The target is a bacterial DUF2949 domain-containing protein.

Target sequence: MNNYVSREMIIYLFNVLGLDESTIELGIKLSLKNNTPLPILLWSYGMLTIEELDKLYSFLFQKMD

Starting antibody Fv, numbered sequentially along each chain: VH: QVQLVQSGAEVKKPGSSVKVSCKASGGSFRDFGISWVRQAPGQGLEWMGWIIPIIGHANYAQKFQGRVIITADESSNTAYMELNSLKSEDTAVYYCAKLNLPNEYTISDFNFLTLDIWGQGTMVTVSS VL: DIVLTQTPLSLPVSLGDQASISCRSSQSLLRSDGNSYLHWYLQKPGQSPKLLIYKVSNRFSGVPDRFSGSGSGTDFTLKISRVEAEDLGVYFCSQGGNTSPYTFGAGTKLELK

All structures and binding changes described here were predicted by computer, and none was measured.

## Step 1: Heavy-chain 112 and 113

Heavy-chain F112L and L113N changed neighbours in CDR-H3. Phe112 had no consistent target contact, while Leu113 rested against the target's Phe14. Predicted affinity rose, and the variant became the incumbent. Leu112 reached the target's Phe14 and Glu21, and Asn113 stayed against Phe14 while hydrogen bonding to Asn15. A smaller hydrophobe beside an amide probably suited this partly aromatic, partly polar patch.

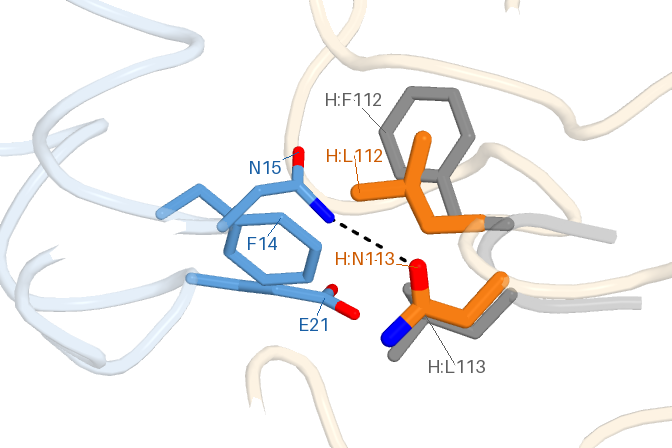
Heavy-chain F112L and L113N beside the target's Phe14, Asn15 and Glu21, with old side chains gray, new ones orange and target residues blue. The close-ups each come from a single predicted structure, whose polar contacts are dashed; only those that persist from model to model count as bonds in the text.

## Step 2: Heavy-chain 101 and 103

Heavy-chain L101Y and N103R replaced a leucine touching the target's Ile11 and an asparagine grazing Arg7 and Ile10. The pair underperformed the incumbent in silico. Tyr101 still met Ile11, but Arg103 found no partner, and heavy-chain Pro102, between them, lost the target's Phe14. The larger side chains may have displaced the loop.

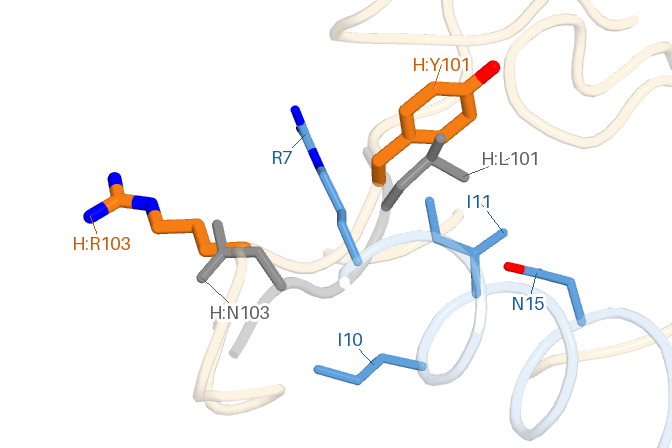
Heavy-chain L101Y and N103R near the target's Arg7, Ile10, Ile11 and Asn15.

## Step 3: CDR-H3 and CDR-L1

Heavy-chain E104V and I107R came with light-chain Y37E. Glu104 had formed a salt bridge with the target's Arg7, Ile107 had lain against Glu21, Ile24 and Glu25, and Tyr37 had touched Phe14 and hydrogen bonded to Glu21. This variant was predicted to bind more weakly. Val104 traded the salt bridge for contact with Ile10, Arg107 only brushed Glu25, and Glu37 put a negative charge beside Glu21, any of which could have hurt.

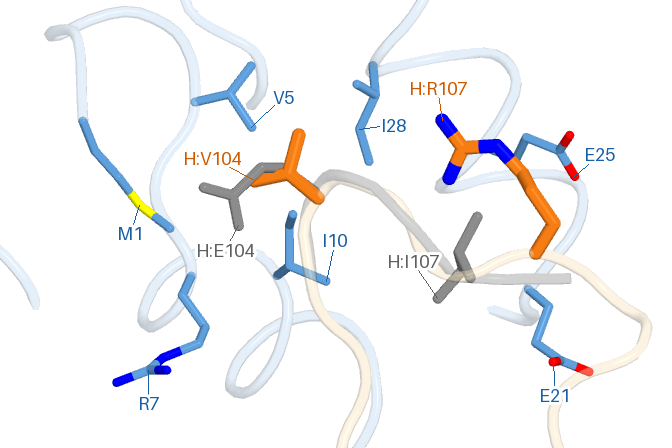
Heavy-chain I107R and E104V among target residues including Arg7, Ile10, Glu21 and Glu25.

## Step 4: Around the target's Phe14

Heavy-chain P102R joined light-chain Y37M and N98R. Pro102 had nestled against the target's Ile10, Ile11 and Phe14, and Tyr37 against Phe14 and Glu21. Asn98, in CDR-L3, had hydrogen bonded to the backbone of the target's Phe14, Gly18 and Leu19. Predicted affinity fell sharply, and no reliable complex emerged. Long, charged arginines plausibly fit neither the hydrophobic patch nor the close backbone contact.

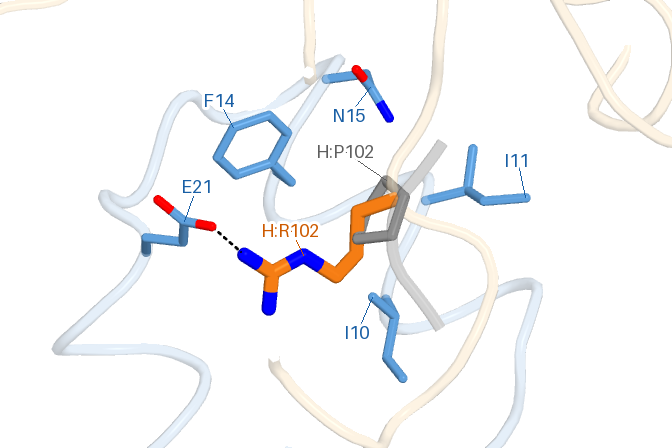
Heavy-chain P102R with the target's Ile10, Ile11, Phe14, Asn15 and Glu21.

## Step 5: CDR-H1, CDR-H2 and CDR-L3

Heavy-chain D31E and I54R accompanied light-chain N98V. Asp31 had paired with the target's Arg7, Ile54 had leaned on Arg7 and Glu8, and Asn98 had held the backbone around Gly18. The combination was expected to reduce affinity. Glu31 kept the salt bridge, and Arg54 gained one to Glu8 while approaching the like-charged Arg7. Val98, whose side chain cannot hydrogen bond, lost hold of the target and seemed the likeliest cause.

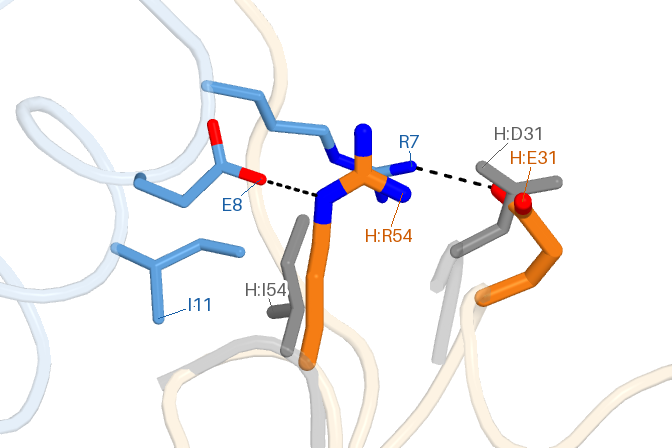
Heavy-chain I54R and D31E beside the target's Arg7, Glu8 and Ile11.

## Step 6: Heavy-chain 103, light-chain 55 and 98

Heavy-chain N103R returned with light-chain K55M and N98L. Asn103 had only skimmed the target, but Lys55 had a salt bridge to its Glu21, and Asn98 had its backbone hydrogen bonds. Predicted affinity was much lower. Neither Met55 nor Leu98 kept a regular contact, and Arg103 merely grazed Arg7. Losing both light-chain polar anchors probably explained much of the drop.

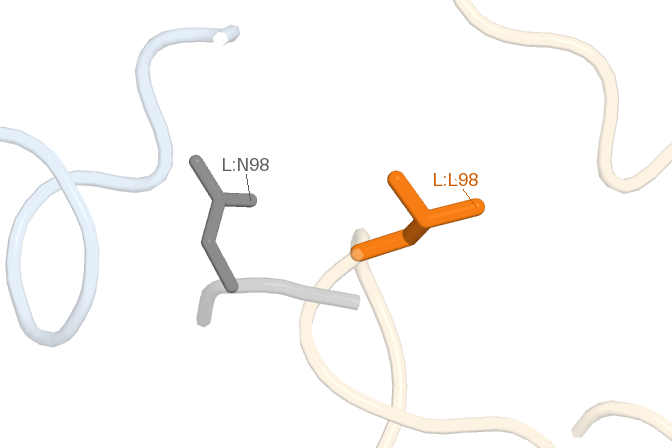
Light-chain N98L, with the old binder laid onto the new pose and no target residue close enough to draw.

## Step 7: Heavy-chain 102 and 108, light-chain 35

Heavy-chain P102T and S108E were combined with light-chain N35Y. Pro102 had covered the target's Ile10, Ile11 and Phe14, Ser108 had hydrogen bonded to Glu25, and Asn35 had lightly touched Glu21. The variant underperformed badly in silico and could not be placed with confidence. Threonine may have loosened a loop braced by proline, and Glu108 may have repelled Glu25.

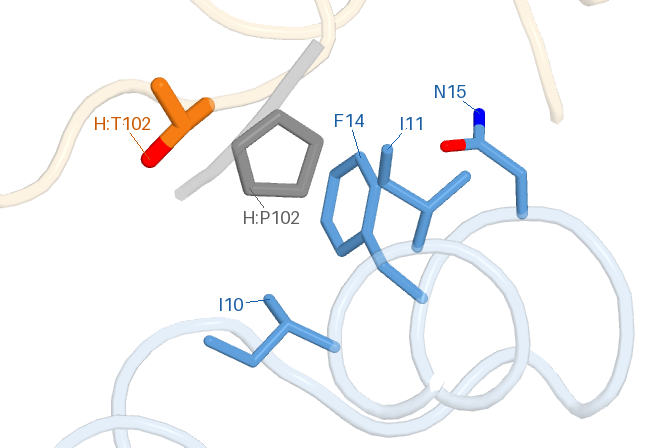
Heavy-chain P102T, laid onto the earlier design's pose, beside the target's Ile10, Ile11, Phe14 and Asn15.

## Step 8: Heavy-chain 54, light-chain 33 and 37

Heavy-chain I54R reappeared with light-chain D33S and Y37R. Ile54 had contacted the target's Arg7 and Glu8, Asp33 had sat against the like-charged Asp20 while bonding to Glu21's backbone, and Tyr37 had touched Phe14 and Glu21. Predicted affinity was essentially unchanged, so the incumbent stayed. Ser33 hydrogen bonded to Asp20, Arg37 formed salt bridges with Asp20 and Glu21, and Arg54 again paired with Glu8 close to Arg7. The better charge matching may have been offset by lost contacts, including that of heavy-chain Leu112 with Glu21.

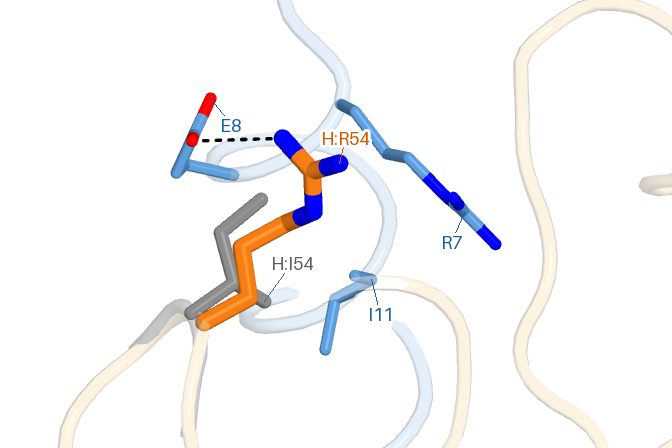
Heavy-chain I54R next to the target's Arg7, Glu8 and Ile11.

## Step 9: Heavy-chain 112, light-chain 31

Heavy-chain L112Y was paired with light-chain R31Q. Leu112 had touched the target's Phe14 and Glu21, while Arg31 had bonded to Gly18's backbone and formed a salt bridge with Asp20. Weaker binding was predicted. Tyr112 retained only Phe14, and Gln31 disengaged. Removing a positive charge from this acidic region was a plausible cost, as was the ring's bulk.

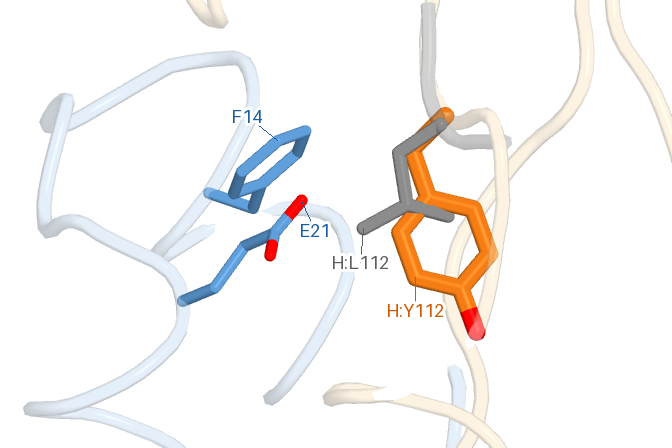
Heavy-chain L112Y with the target's Phe14 and Glu21.

## Step 10: Heavy-chain 104, 112 and 113

Heavy-chain E104L, L112F and N113G altered the salt bridge to the target's Arg7 and the pair contacting Phe14, Asn15 and Glu21. These mutations were expected to reduce affinity greatly. Leu104 lay against Val5 and Arg7 with no charge to offer, Phe112 touched only Phe14, and Gly113 made no lasting contact. Undoing step 1's gains while removing a salt bridge probably compounded the damage.

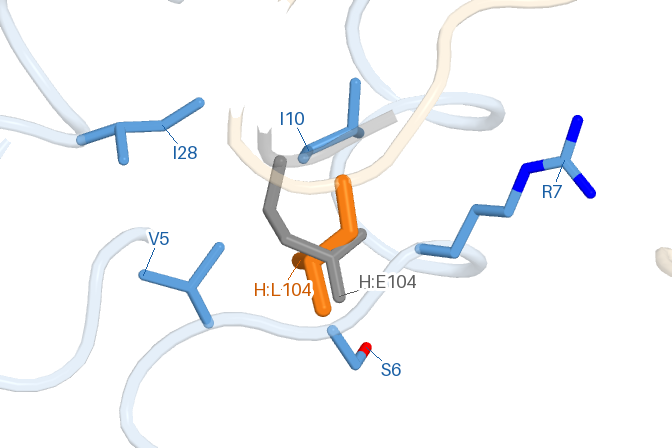
Heavy-chain E104L among target residues including Val5, Arg7 and Ile10.

## Step 11: Heavy-chain 101 and 112, light-chain 35

Heavy-chain L101D and L112D came with light-chain N35H. Leu101 had met the target's Ile11, Leu112 had met Phe14 and Glu21, and Asn35 had been at the edge of Glu21. Predicted affinity fell steeply, leaving no dependable binding mode. Burying carboxylates against hydrophobic side chains is costly, and Asp112 would presumably also have faced Glu21.

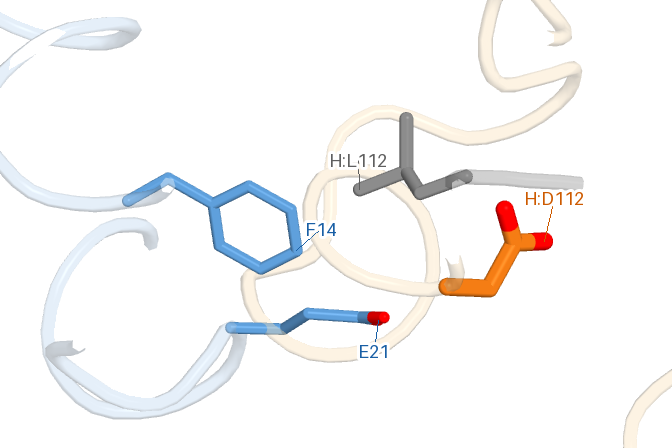
Heavy-chain L112D, laid onto the earlier design's pose, near the target's Phe14 and Glu21.

## Step 12: Heavy-chain 106, 108 and 109

Heavy-chain T106N, S108P and D109Y changed the middle of CDR-H3. Of the old residues, only Ser108 had engaged the target, through a hydrogen bond to Glu25. The variant was predicted to bind more tightly and became the incumbent. Tyr109 settled against the target's Glu21 and Glu25, bonding to the latter through its own backbone. Pro108 just grazed Glu25, Asn106 stayed clear, and heavy-chain Ile107 shifted from Glu21 and Ile24 toward Ile28. Exchanging an acid for an aromatic ring beside an acidic helix probably helped, and proline may have stiffened the loop, although heavy-chain Asn113 lost its bond to Asn15.

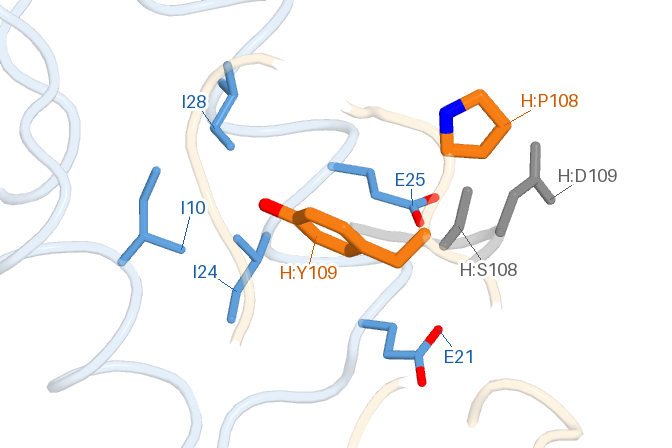
Heavy-chain D109Y and S108P along the target's Glu21, Ile24, Glu25 and Ile28.

## Step 13: Heavy-chain 30 and 112, light-chain 99

Heavy-chain R30D and L112M joined light-chain T99W. Arg30 had a salt bridge to the target's Glu8, Leu112 touched Phe14 and Glu21, and Thr99 sat against Asn15 and Val16. Predicted affinity was far below the incumbent's, and the complex was too uncertain to read contacts from. Charge reversal opposite Glu8 and crowding by tryptophan were both plausible causes.

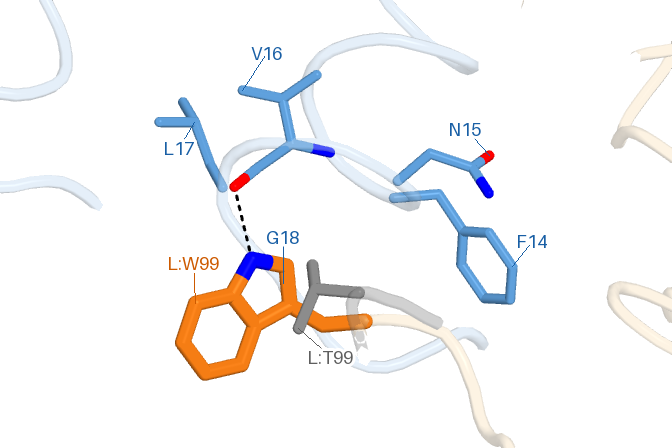
Light-chain T99W beside the target's segment from Phe14 to Gly18.

## Step 14: Heavy-chain 54, 109 and 112

Heavy-chain I54S, Y109N and L112M replaced residues lying respectively on the target's Arg7 and Glu8, Glu21 and Glu25, and Phe14 and Glu21. Much weaker binding was predicted. Met112 preserved the leucine's contacts, but Ser54 and Asn109 hardly reached the target, and heavy-chain Glu104 lost its salt bridge to Arg7. The smaller polar side chains probably left too little surface covered.

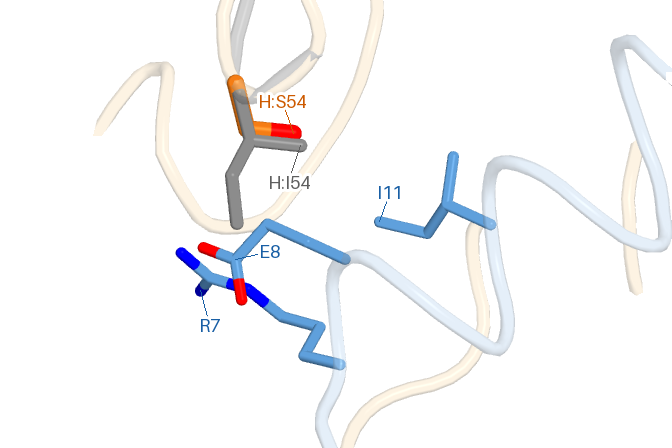
Heavy-chain I54S near the target's Arg7, Glu8 and Ile11.

## Step 15: Heavy-chain 55 and 104, light-chain 33

Heavy-chain I55V and E104L accompanied light-chain D33N. Ile55 had contacted the target's Glu8, Ile11 and Phe59, and Glu104 had paired with Arg7. Asp33, although close to Asp20, now hydrogen bonded to Ser22 and the backbone of Glu21. The variant underperformed by a wide margin in silico. Val55 exchanged Glu8 for Tyr12, Leu104 moved to Val5 and Ile10, and Asn33 kept only its contact with Asp20. The lost salt bridge and hydrogen bonds likely outweighed any relief from repulsion.

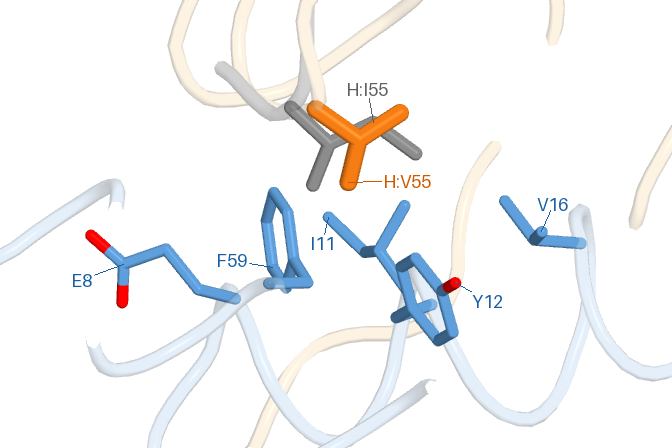
Heavy-chain I55V among the target's Glu8, Ile11, Tyr12, Val16 and Phe59.

## Step 16: Heavy-chain 58, light-chain 100 and 102

Heavy-chain A58I, in CDR-H2, came with light-chain S100G and Y102I, in CDR-L3. None of the old residues had consistently touched the target. The mutations were expected to enhance affinity and were carried forward. The new residues made no stable contact either. Heavy-chain Asn113 regained its hydrogen bond to the target's Asn15, while light-chain Asp33 lost its bond to Glu21's backbone. The contacts did not clearly explain the gain, which may have come from loop shape.

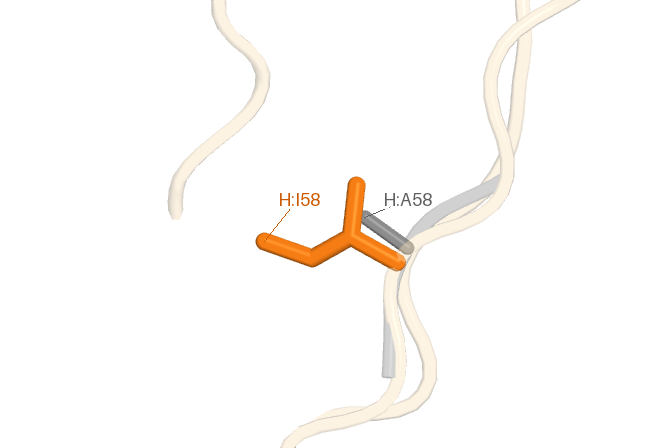
Heavy-chain A58I, with no target residue close enough to draw.

## The overall best design

The best design combined the mutations of steps 1, 12 and 16. It had a confidently modelled interface and a far higher predicted affinity than the start.

Final sequence: VH: QVQLVQSGAEVKKPGSSVKVSCKASGGSFRDFGISWVRQAPGQGLEWMGWIIPIIGHINYAQKFQGRVIITADESSNTAYMELNSLKSEDTAVYYCAKLNLPNEYNIPYFNLNTLDIWGQGTMVTVSS VL: DIVLTQTPLSLPVSLGDQASISCRSSQSLLRSDGNSYLHWYLQKPGQSPKLLIYKVSNRFSGVPDRFSGSGSGTDFTLKISRVEAEDLGVYFCSQGGNTGPITFGAGTKLELK

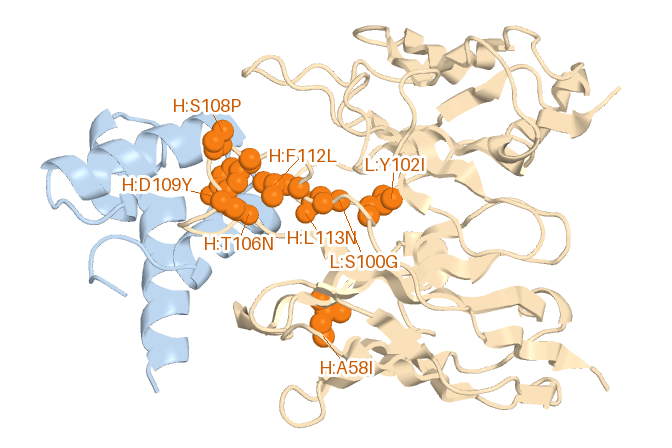
The final complex, with the target pale blue, the binder pale orange and side chains that differ from the start as orange spheres.

## What the predictions favored

Because mutations always came in groups, each preference is an inference. Over the target's Ile10, Ile11 and Phe14, the predictions favored compact hydrophobes: heavy-chain Ile55, Leu101, Pro102 and Leu112. Beside them, amides at heavy-chain 113 and light-chain 98 served the target's Asn15 and the backbone of Gly18 and Leu19. Every variant replacing light-chain Asn98 or heavy-chain Pro102 fared worse.

Around this core, the predictions favored complementary charges: heavy-chain Asp31 and Glu104 for the target's Arg7, heavy-chain Arg30 for Glu8, and light-chain Arg31 and Lys55 for Asp20 and Glu21. They also favored substantial side chains at heavy-chain 54, 107 and 109, with the tyrosine at 109 lying across the target's Glu21 and Glu25.

They disfavored charges in the hydrophobic core, added acids facing the target's Glu8, Glu21 or Glu25, and hydrophobes in place of salt bridges or backbone hydrogen bonds. Extra salt bridges alone did not guarantee a predicted gain, and most of the mutations carried forward were at positions that had previously made no steady contact.